Editing a nanobody against a CoA-binding domain

A phenylalanine on a helix, just beyond a run of lysines, marks this site on the CoA-binding domain-containing protein of Allomyces macrogynus. All structures and outcomes here come from comparing computed predictions, not from measurement.

Target: MASLTRQMATFFESSRFAVVGASIDKKKFGNRVLCWYIDHRKPVTPVHPKEREIEGIVAIPSLADLTGEPTDVSVSVITPPTVTKGVLEQGVAKGITKFWLQPGAEFPGWQAFADEHKVLVIAQGPCVLRDAKL

Starting nanobody: QVQLQESGGGLVQAGGSLRLSCAASGNISDILLMGWYRQAPGKEREFVAGIYGTGGTRYADSVKGRFTISRDNAKNTVYLQMNSLKPEDTAVYYCAVEKLSPSPPFEIDTYWGQGTQVTVSS

A model of the two together, with the target as the first chain:
Amino acid sequence: MASLTRQMATFFESSRFAVVGASIDKKKFGNRVLCWYIDHRKPVTPVHPKEREIEGIVAIPSLADLTGEPTDVSVSVITPPTVTKGVLEQGVAKGITKFWLQPGAEFPGWQAFADEHKVLVIAQGPCVLRDAKL
Amino acid sequence: QVQLQESGGGLVQAGGSLRLSCAASGNISDILLMGWYRQAPGKEREFVAGIYGTGGTRYADSVKGRFTISRDNAKNTVYLQMNSLKPEDTAVYYCAVEKLSPSPPFEIDTYWGQGTQVTVSS
């Protein structure tokens, strides 16, 4: 079992990031998470099924539309638990290996999912806004 | 309940400098961002600057290069160094703290100070 510190180090090794559940609404958690990446100069893509642009960045409708090397992308997930598993399935199918479920996104069985697919899943309380160490 | 205590406002001539301080106390766990907004008479409150605990910063375009935000995490205190002040910077400046709400659905809750007047004369 890797420590949170090691998990975060692995997560931030990627050169690109995505935020599933990004929002145009500045009161929403997904907006602040997207802004965190922007404010820390991290190349980031917002993922939202309907929005074409969020915080000045062109959005994509799903992880299936992500371009470039998927093993060099780390994904923050801010979705309801009922949606999150599908997001991770789409990401794994695309070849993405690193996910961070922000508080509120965990679905039952997330740890078994991570073990089965041999991917990194940071979950169970850590928040990028509060806990990130760069 | 978060309590915010602001200081450092006042009257200054254009081109001058002021330094604002804001100390947060009370329920200060889970603070995500500390920062400053301002409100001029007849205008809506607007974002000025913010700083994360990790050191990342954000500035409104109108103040970039003139204002610097910094934070003392041990004291939960944020500072705004305002240089090259212009009459257009005249406003009440409000300290703001953003926290994650305590339970799902998690949202951003913003807490406000009482405000401190900054007046820049020509």

Numbering is sequential along each chain, not by an antibody scheme. Initially the binder's CDR1 meets target L129 and R130, CDR2 lies along the target helix bearing W36, D39 and H40, and CDR3 reaches target F29 and its neighbours.

Problem: What does F106L, in CDR3, do to the starting design?

Solution: Predicted affinity increases, and this variant becomes the running best. Phenylalanine rested against target P103 and G104, whereas leucine meets P103 and F29, whose ring may offer a better hydrophobic partner.

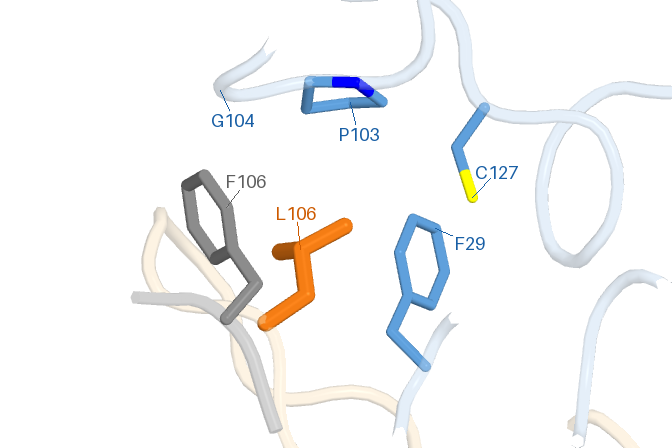
F106L beside target F29, P103 and G104, with the old side chain gray, the new one orange and target residues blue. Dashes in these pictures mark polar contacts in a single prediction; only those that persist from model to model count as bonds in the text.

Problem: How does D30Y/L100W, in CDR1 and CDR3, fare?

Solution: It brings a large predicted loss. Binder D30 touched target R130, and binder L100 touched target C127. The variant cannot be placed reliably, so crowding by the larger rings is only a guess.

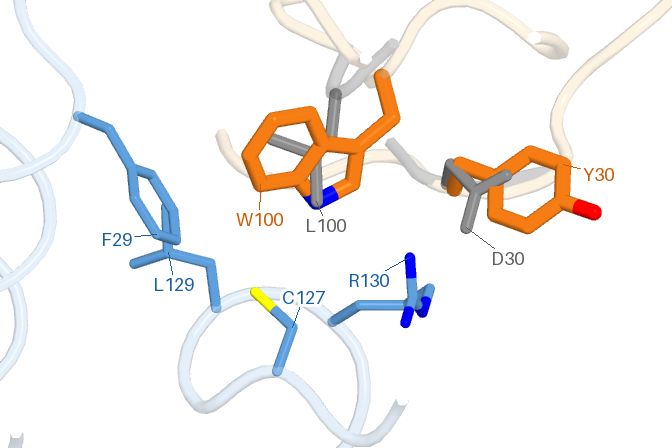
D30Y/L100W overlaid on the earlier pose, near target F29, C127 and R130.

Problem: What follows from G55N in CDR2?

Solution: Predicted affinity decreases sharply, and no dependable binding mode emerges. Glycine only grazed target H40, so contacts explain little. The loop may need its backbone flexibility.

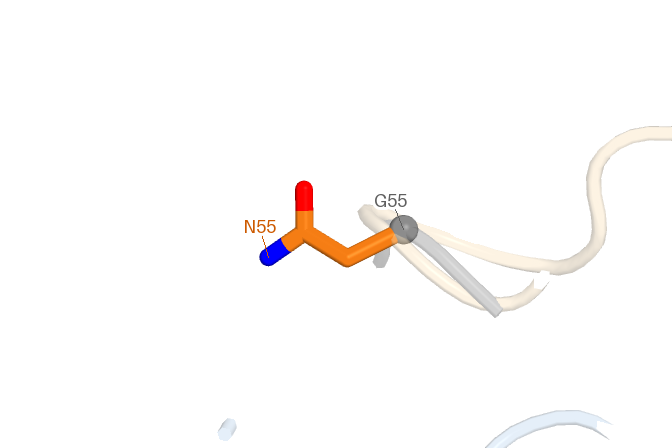
G55N overlaid on the earlier pose, with no target residue close enough to draw.

Problem: What does D30Y do alone?

Solution: It is predicted to diminish binding. Tyrosine keeps the contact with target R130 and adds a hydrogen bond, but a negative charge may suit that arginine better. The loss is milder than with D30Y/L100W, suggesting that tryptophan added harm.

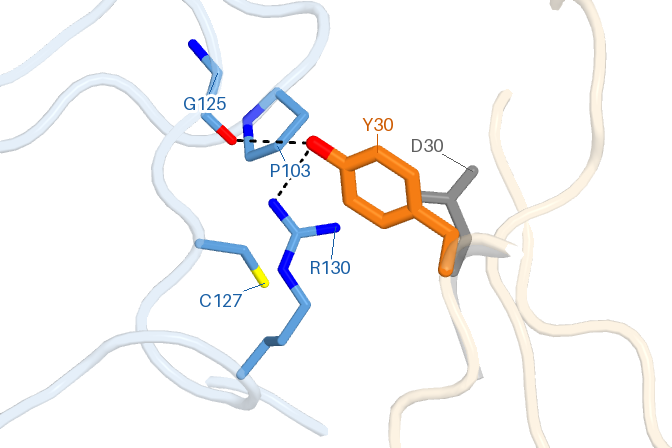
D30Y near target P103, C127 and R130.

Problem: Does L106I in CDR3 make a difference?

Solution: Predicted affinity holds about steady, so leucine stays. Isoleucine keeps target F29 and P103 and also reaches G104, apparently doing much the same hydrophobic job.

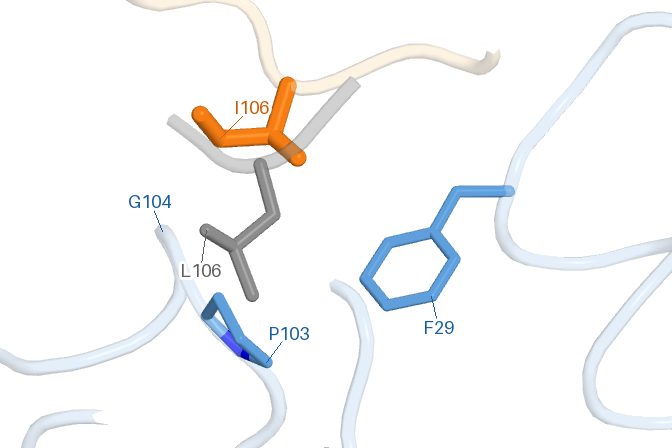
L106I beside target F29, P103 and G104.

Problem: How does the CDR2 pair T57S/R58K compare with the running best?

Solution: The predicted loss is large. Lysine preserves arginine's salt bridge to target D39. Threonine, however, hydrogen-bonded to target R41 and the D39 backbone, while serine makes no lasting contact. Binder T54 also trades its hydrogen bond from target H40 to W36. Threonine's branch may steady the loop, though neither edit is isolated.

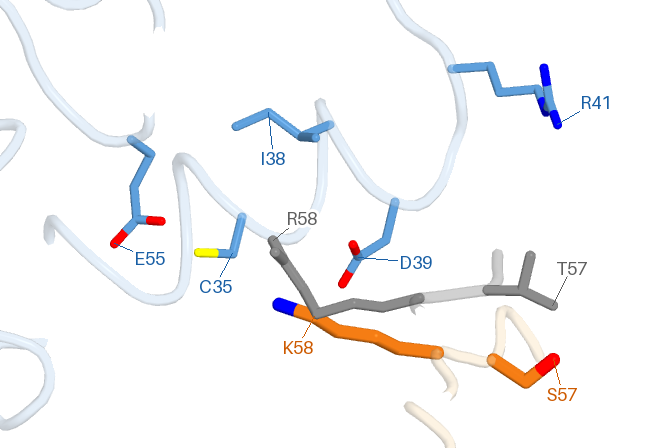
T57S/R58K near target C35, D39 and R41.

Problem: What happens with L32F/L100Y, spanning CDR1 and CDR3?

Solution: Predicted affinity decreases greatly, leaving no trustworthy pose. The leucines sat against target L129 and C127, respectively. Aromatic rings may fit poorly there, but either edit could be responsible.

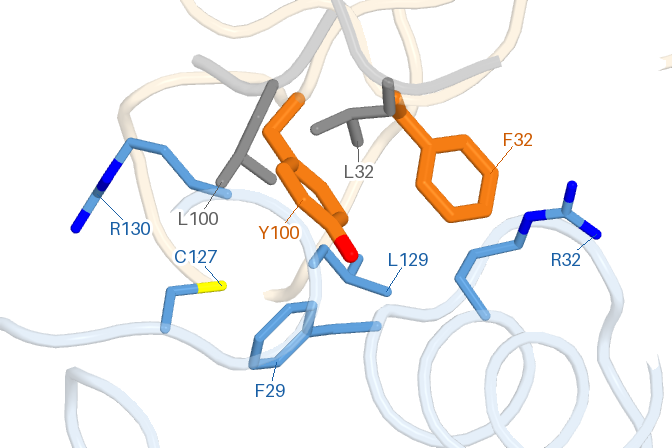
L32F/L100Y overlaid on the earlier pose, near target F29, C127 and L129.

Problem: What is the effect of G56I in CDR2?

Solution: It is predicted to diminish binding substantially. Glycine's backbone hydrogen bond to target H40 gives way to side-chain packing against D39 and H40. A hydrocarbon is probably a poor substitute on this polar patch.

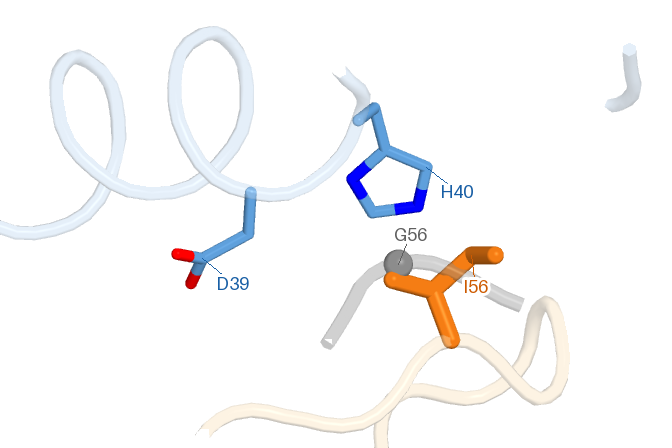
G56I beside target D39 and H40.

Problem: How does R58Y/L100N, in CDR2 and CDR3, turn out?

Solution: A large predicted loss follows. The edits remove the charge paired with target D39 and the leucine resting on target C127. With the new placement uncertain, their effects cannot be separated.

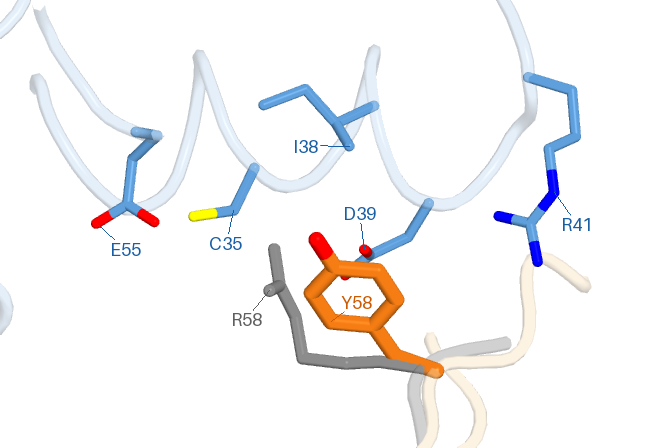
R58Y overlaid on the earlier pose, near target C35, D39 and R41.

Problem: What about G56N?

Solution: Predicted affinity decreases, though less than with isoleucine. Asparagine touches target H40 and hydrogen-bonds to the target D39 backbone, perhaps partly replacing glycine's lost bond to H40.

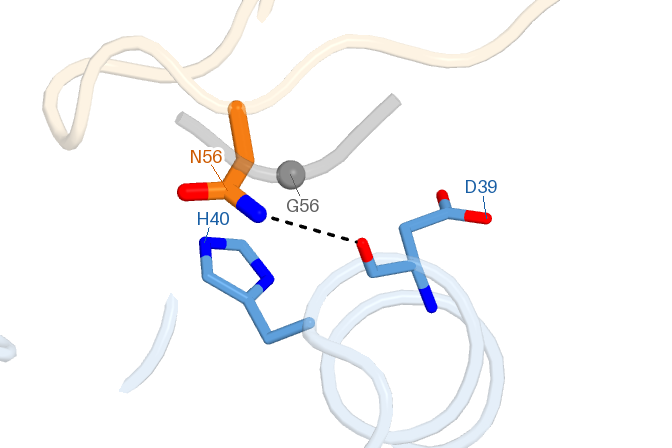
G56N beside target D39 and H40.

Problem: How does the running best respond to R58M?

Solution: Predicted affinity decreases steeply. Methionine still touches target D39 but cannot form arginine's salt bridge, which this particular version of the interface may rely on.

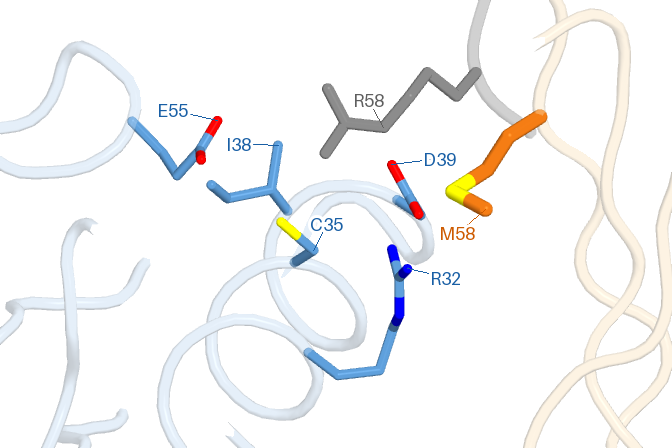
R58M near target R32, C35 and D39.

Problem: What does T54E do in CDR2?

Solution: It is predicted to boost binding and joins F106L in the running best. Threonine engaged only target H40. Glutamate hydrogen-bonds to both W36 and H40 and lies against target W36, L129, R130 and A132. Its backbone pairs with those of L129 and R130, and binder G53 also pairs with L129. The longer residue seems to tie two target helices to the loop.

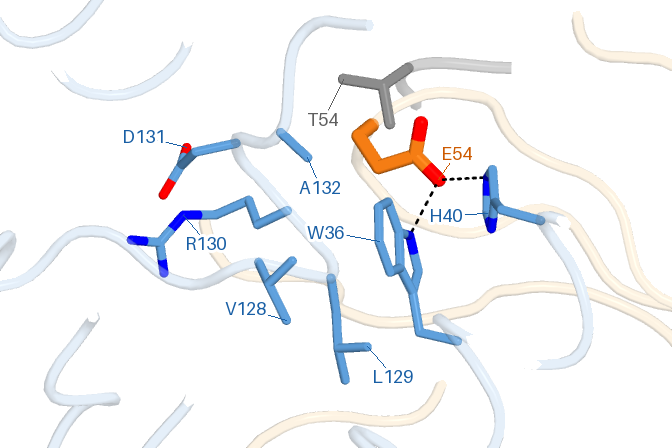
T54E among target W36, H40, L129, R130 and A132.

Problem: What comes of the reversal L106F now?

Solution: Predicted affinity is essentially unchanged, and leucine remains. Here leucine touches target F29, while phenylalanine touches G104 instead. Leucine's earlier advantage apparently depends on the rest of the interface.

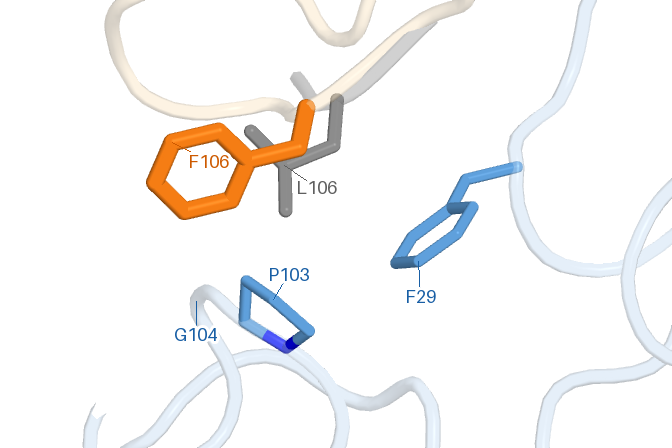
L106F beside target F29, P103 and G104.

Problem: How does E54D/I108V, in CDR2 and CDR3, fare?

Solution: The result is a predicted loss. Aspartate keeps target H40 but gives up W36 and the backbone pairing with L129 and R130. Valine retains the backbone bond to target K27 and contact with R32, but no longer nestles against K27 or F29. Shorter reach at either position could be the cause.

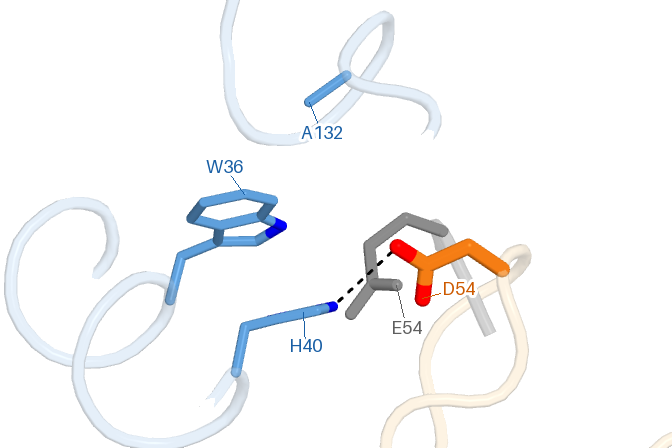
E54D near target W36, H40 and A132.

Problem: What does the CDR3 pair L106F/I108L do?

Solution: It yields a predicted gain, and both edits enter the running best. Where leucine met only target F29, binder F106 also covers I78, T79, P80 and G104, and bonds backbone to backbone with F29. Binder L108 keeps isoleucine's contacts and adds target K28. Since L106F alone was neutral, I108L appears to matter, perhaps by letting the ring settle differently.

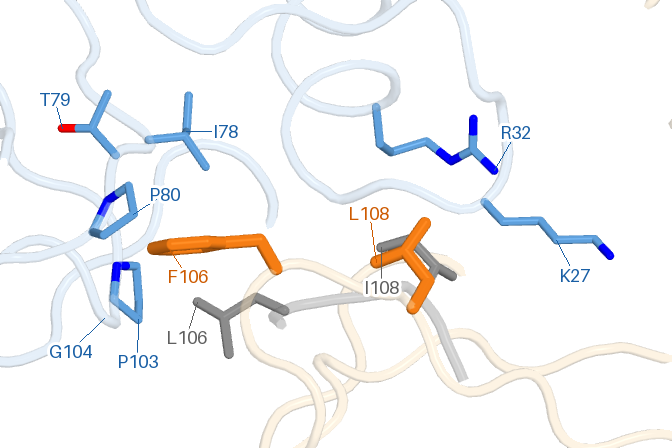
L106F/I108L among target K27, R32, I78, T79, P80 and G104.

Problem: What happens with R58I in CDR2?

Solution: Predicted affinity barely moves, and arginine is kept. Isoleucine touches target D39 but loses the salt bridge and the C35 contact. Its contacts do not explain the contrast with R58M, though the intervening edits may have made the bridge dispensable.

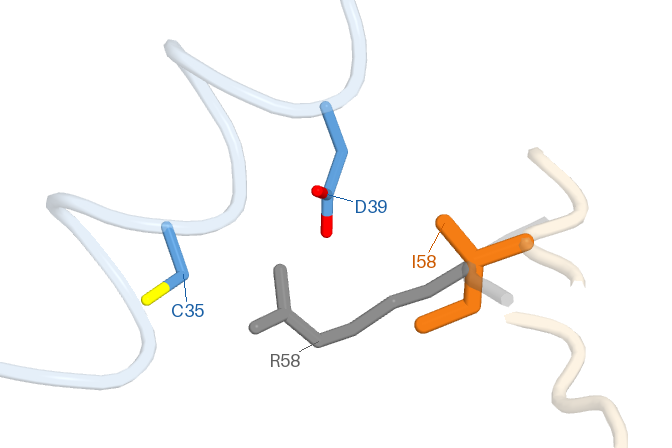
R58I beside target C35 and D39.

Problem: How does L100P affect CDR3?

Solution: There is little predicted change, so leucine stays. Proline loses leucine's contact with target F29, and salt bridges to target R130 and K28 disappear elsewhere. Binder P102 and P104 newly touch target P103 and P80, respectively, possibly compensating.

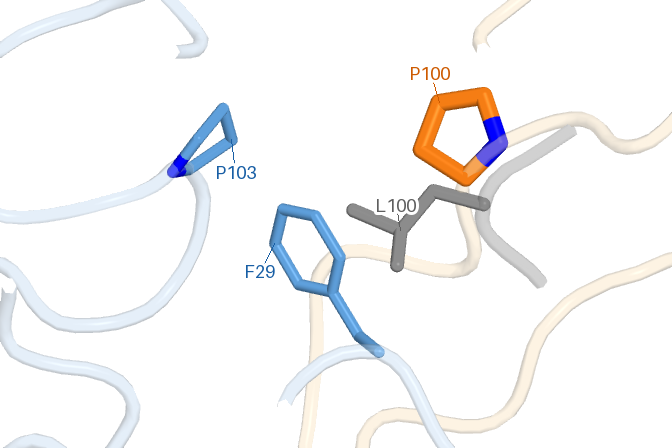
L100P near target F29 and P103.

Problem: What follows from L32V in CDR1?

Solution: It is predicted to diminish binding greatly. Leucine spanned target F29 and L129, but valine reaches only L129. Binder Y52 and G53 also lose their hold on L129, and binder E54 stops packing against target W36, suggesting that leucine helps seat CDR2.

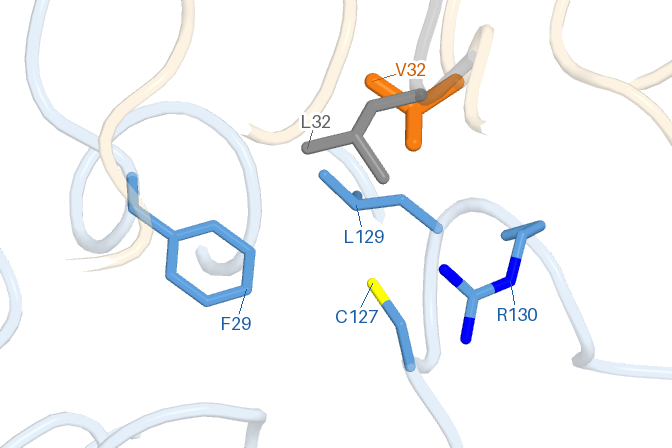
L32V near target F29, C127, L129 and R130.

The overall best design carries T54E/I108L, with position 106 back at its original phenylalanine. It shows a large predicted gain over the start, and its interface is modelled with confidence.

Final nanobody: QVQLQESGGGLVQAGGSLRLSCAASGNISDILLMGWYRQAPGKEREFVAGIYGEGGTRYADSVKGRFTISRDNAKNTVYLQMNSLKPEDTAVYYCAVEKLSPSPPFELDTYWGQGTQVTVSS

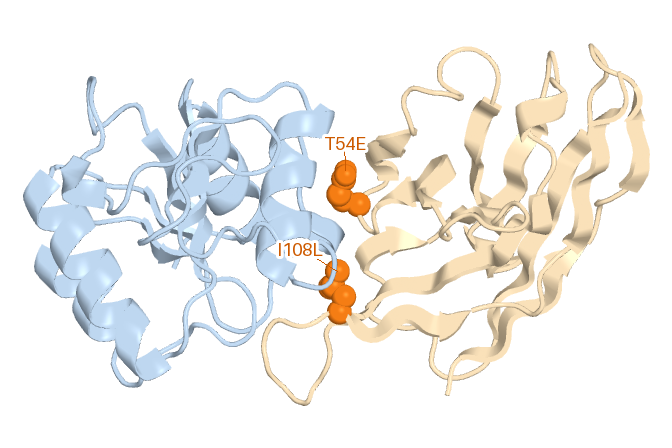
The final complex, with the target pale blue, the binder pale orange and the T54E/I108L side chains as orange spheres.

The predictions favor a binder with glutamate at 54, reaching target W36 and H40 while its backbone pairs with L129 and R130. Around target F29 they favor hydrophobic side chains: leucine at 32, and phenylalanine at 106 together with leucine at 108. Binder Y52 against the target D39 helix, and binder E98 and E107 opposite target R32 and K28, also carry the modelled interface, though no edit tests them.

The predictions also favor keeping glycine at binder positions 55 and 56, and aspartate over tyrosine at 30. Binder R58 and L100 are reasonable defaults, although the best design tolerates isoleucine at 58 or proline at 100. The changes to avoid are shortening 32, shortening 54 and 108 together, and, judging from an earlier background, R58M, T57S/R58K, R58Y/L100N and paired aromatic edits at 100 and in CDR1.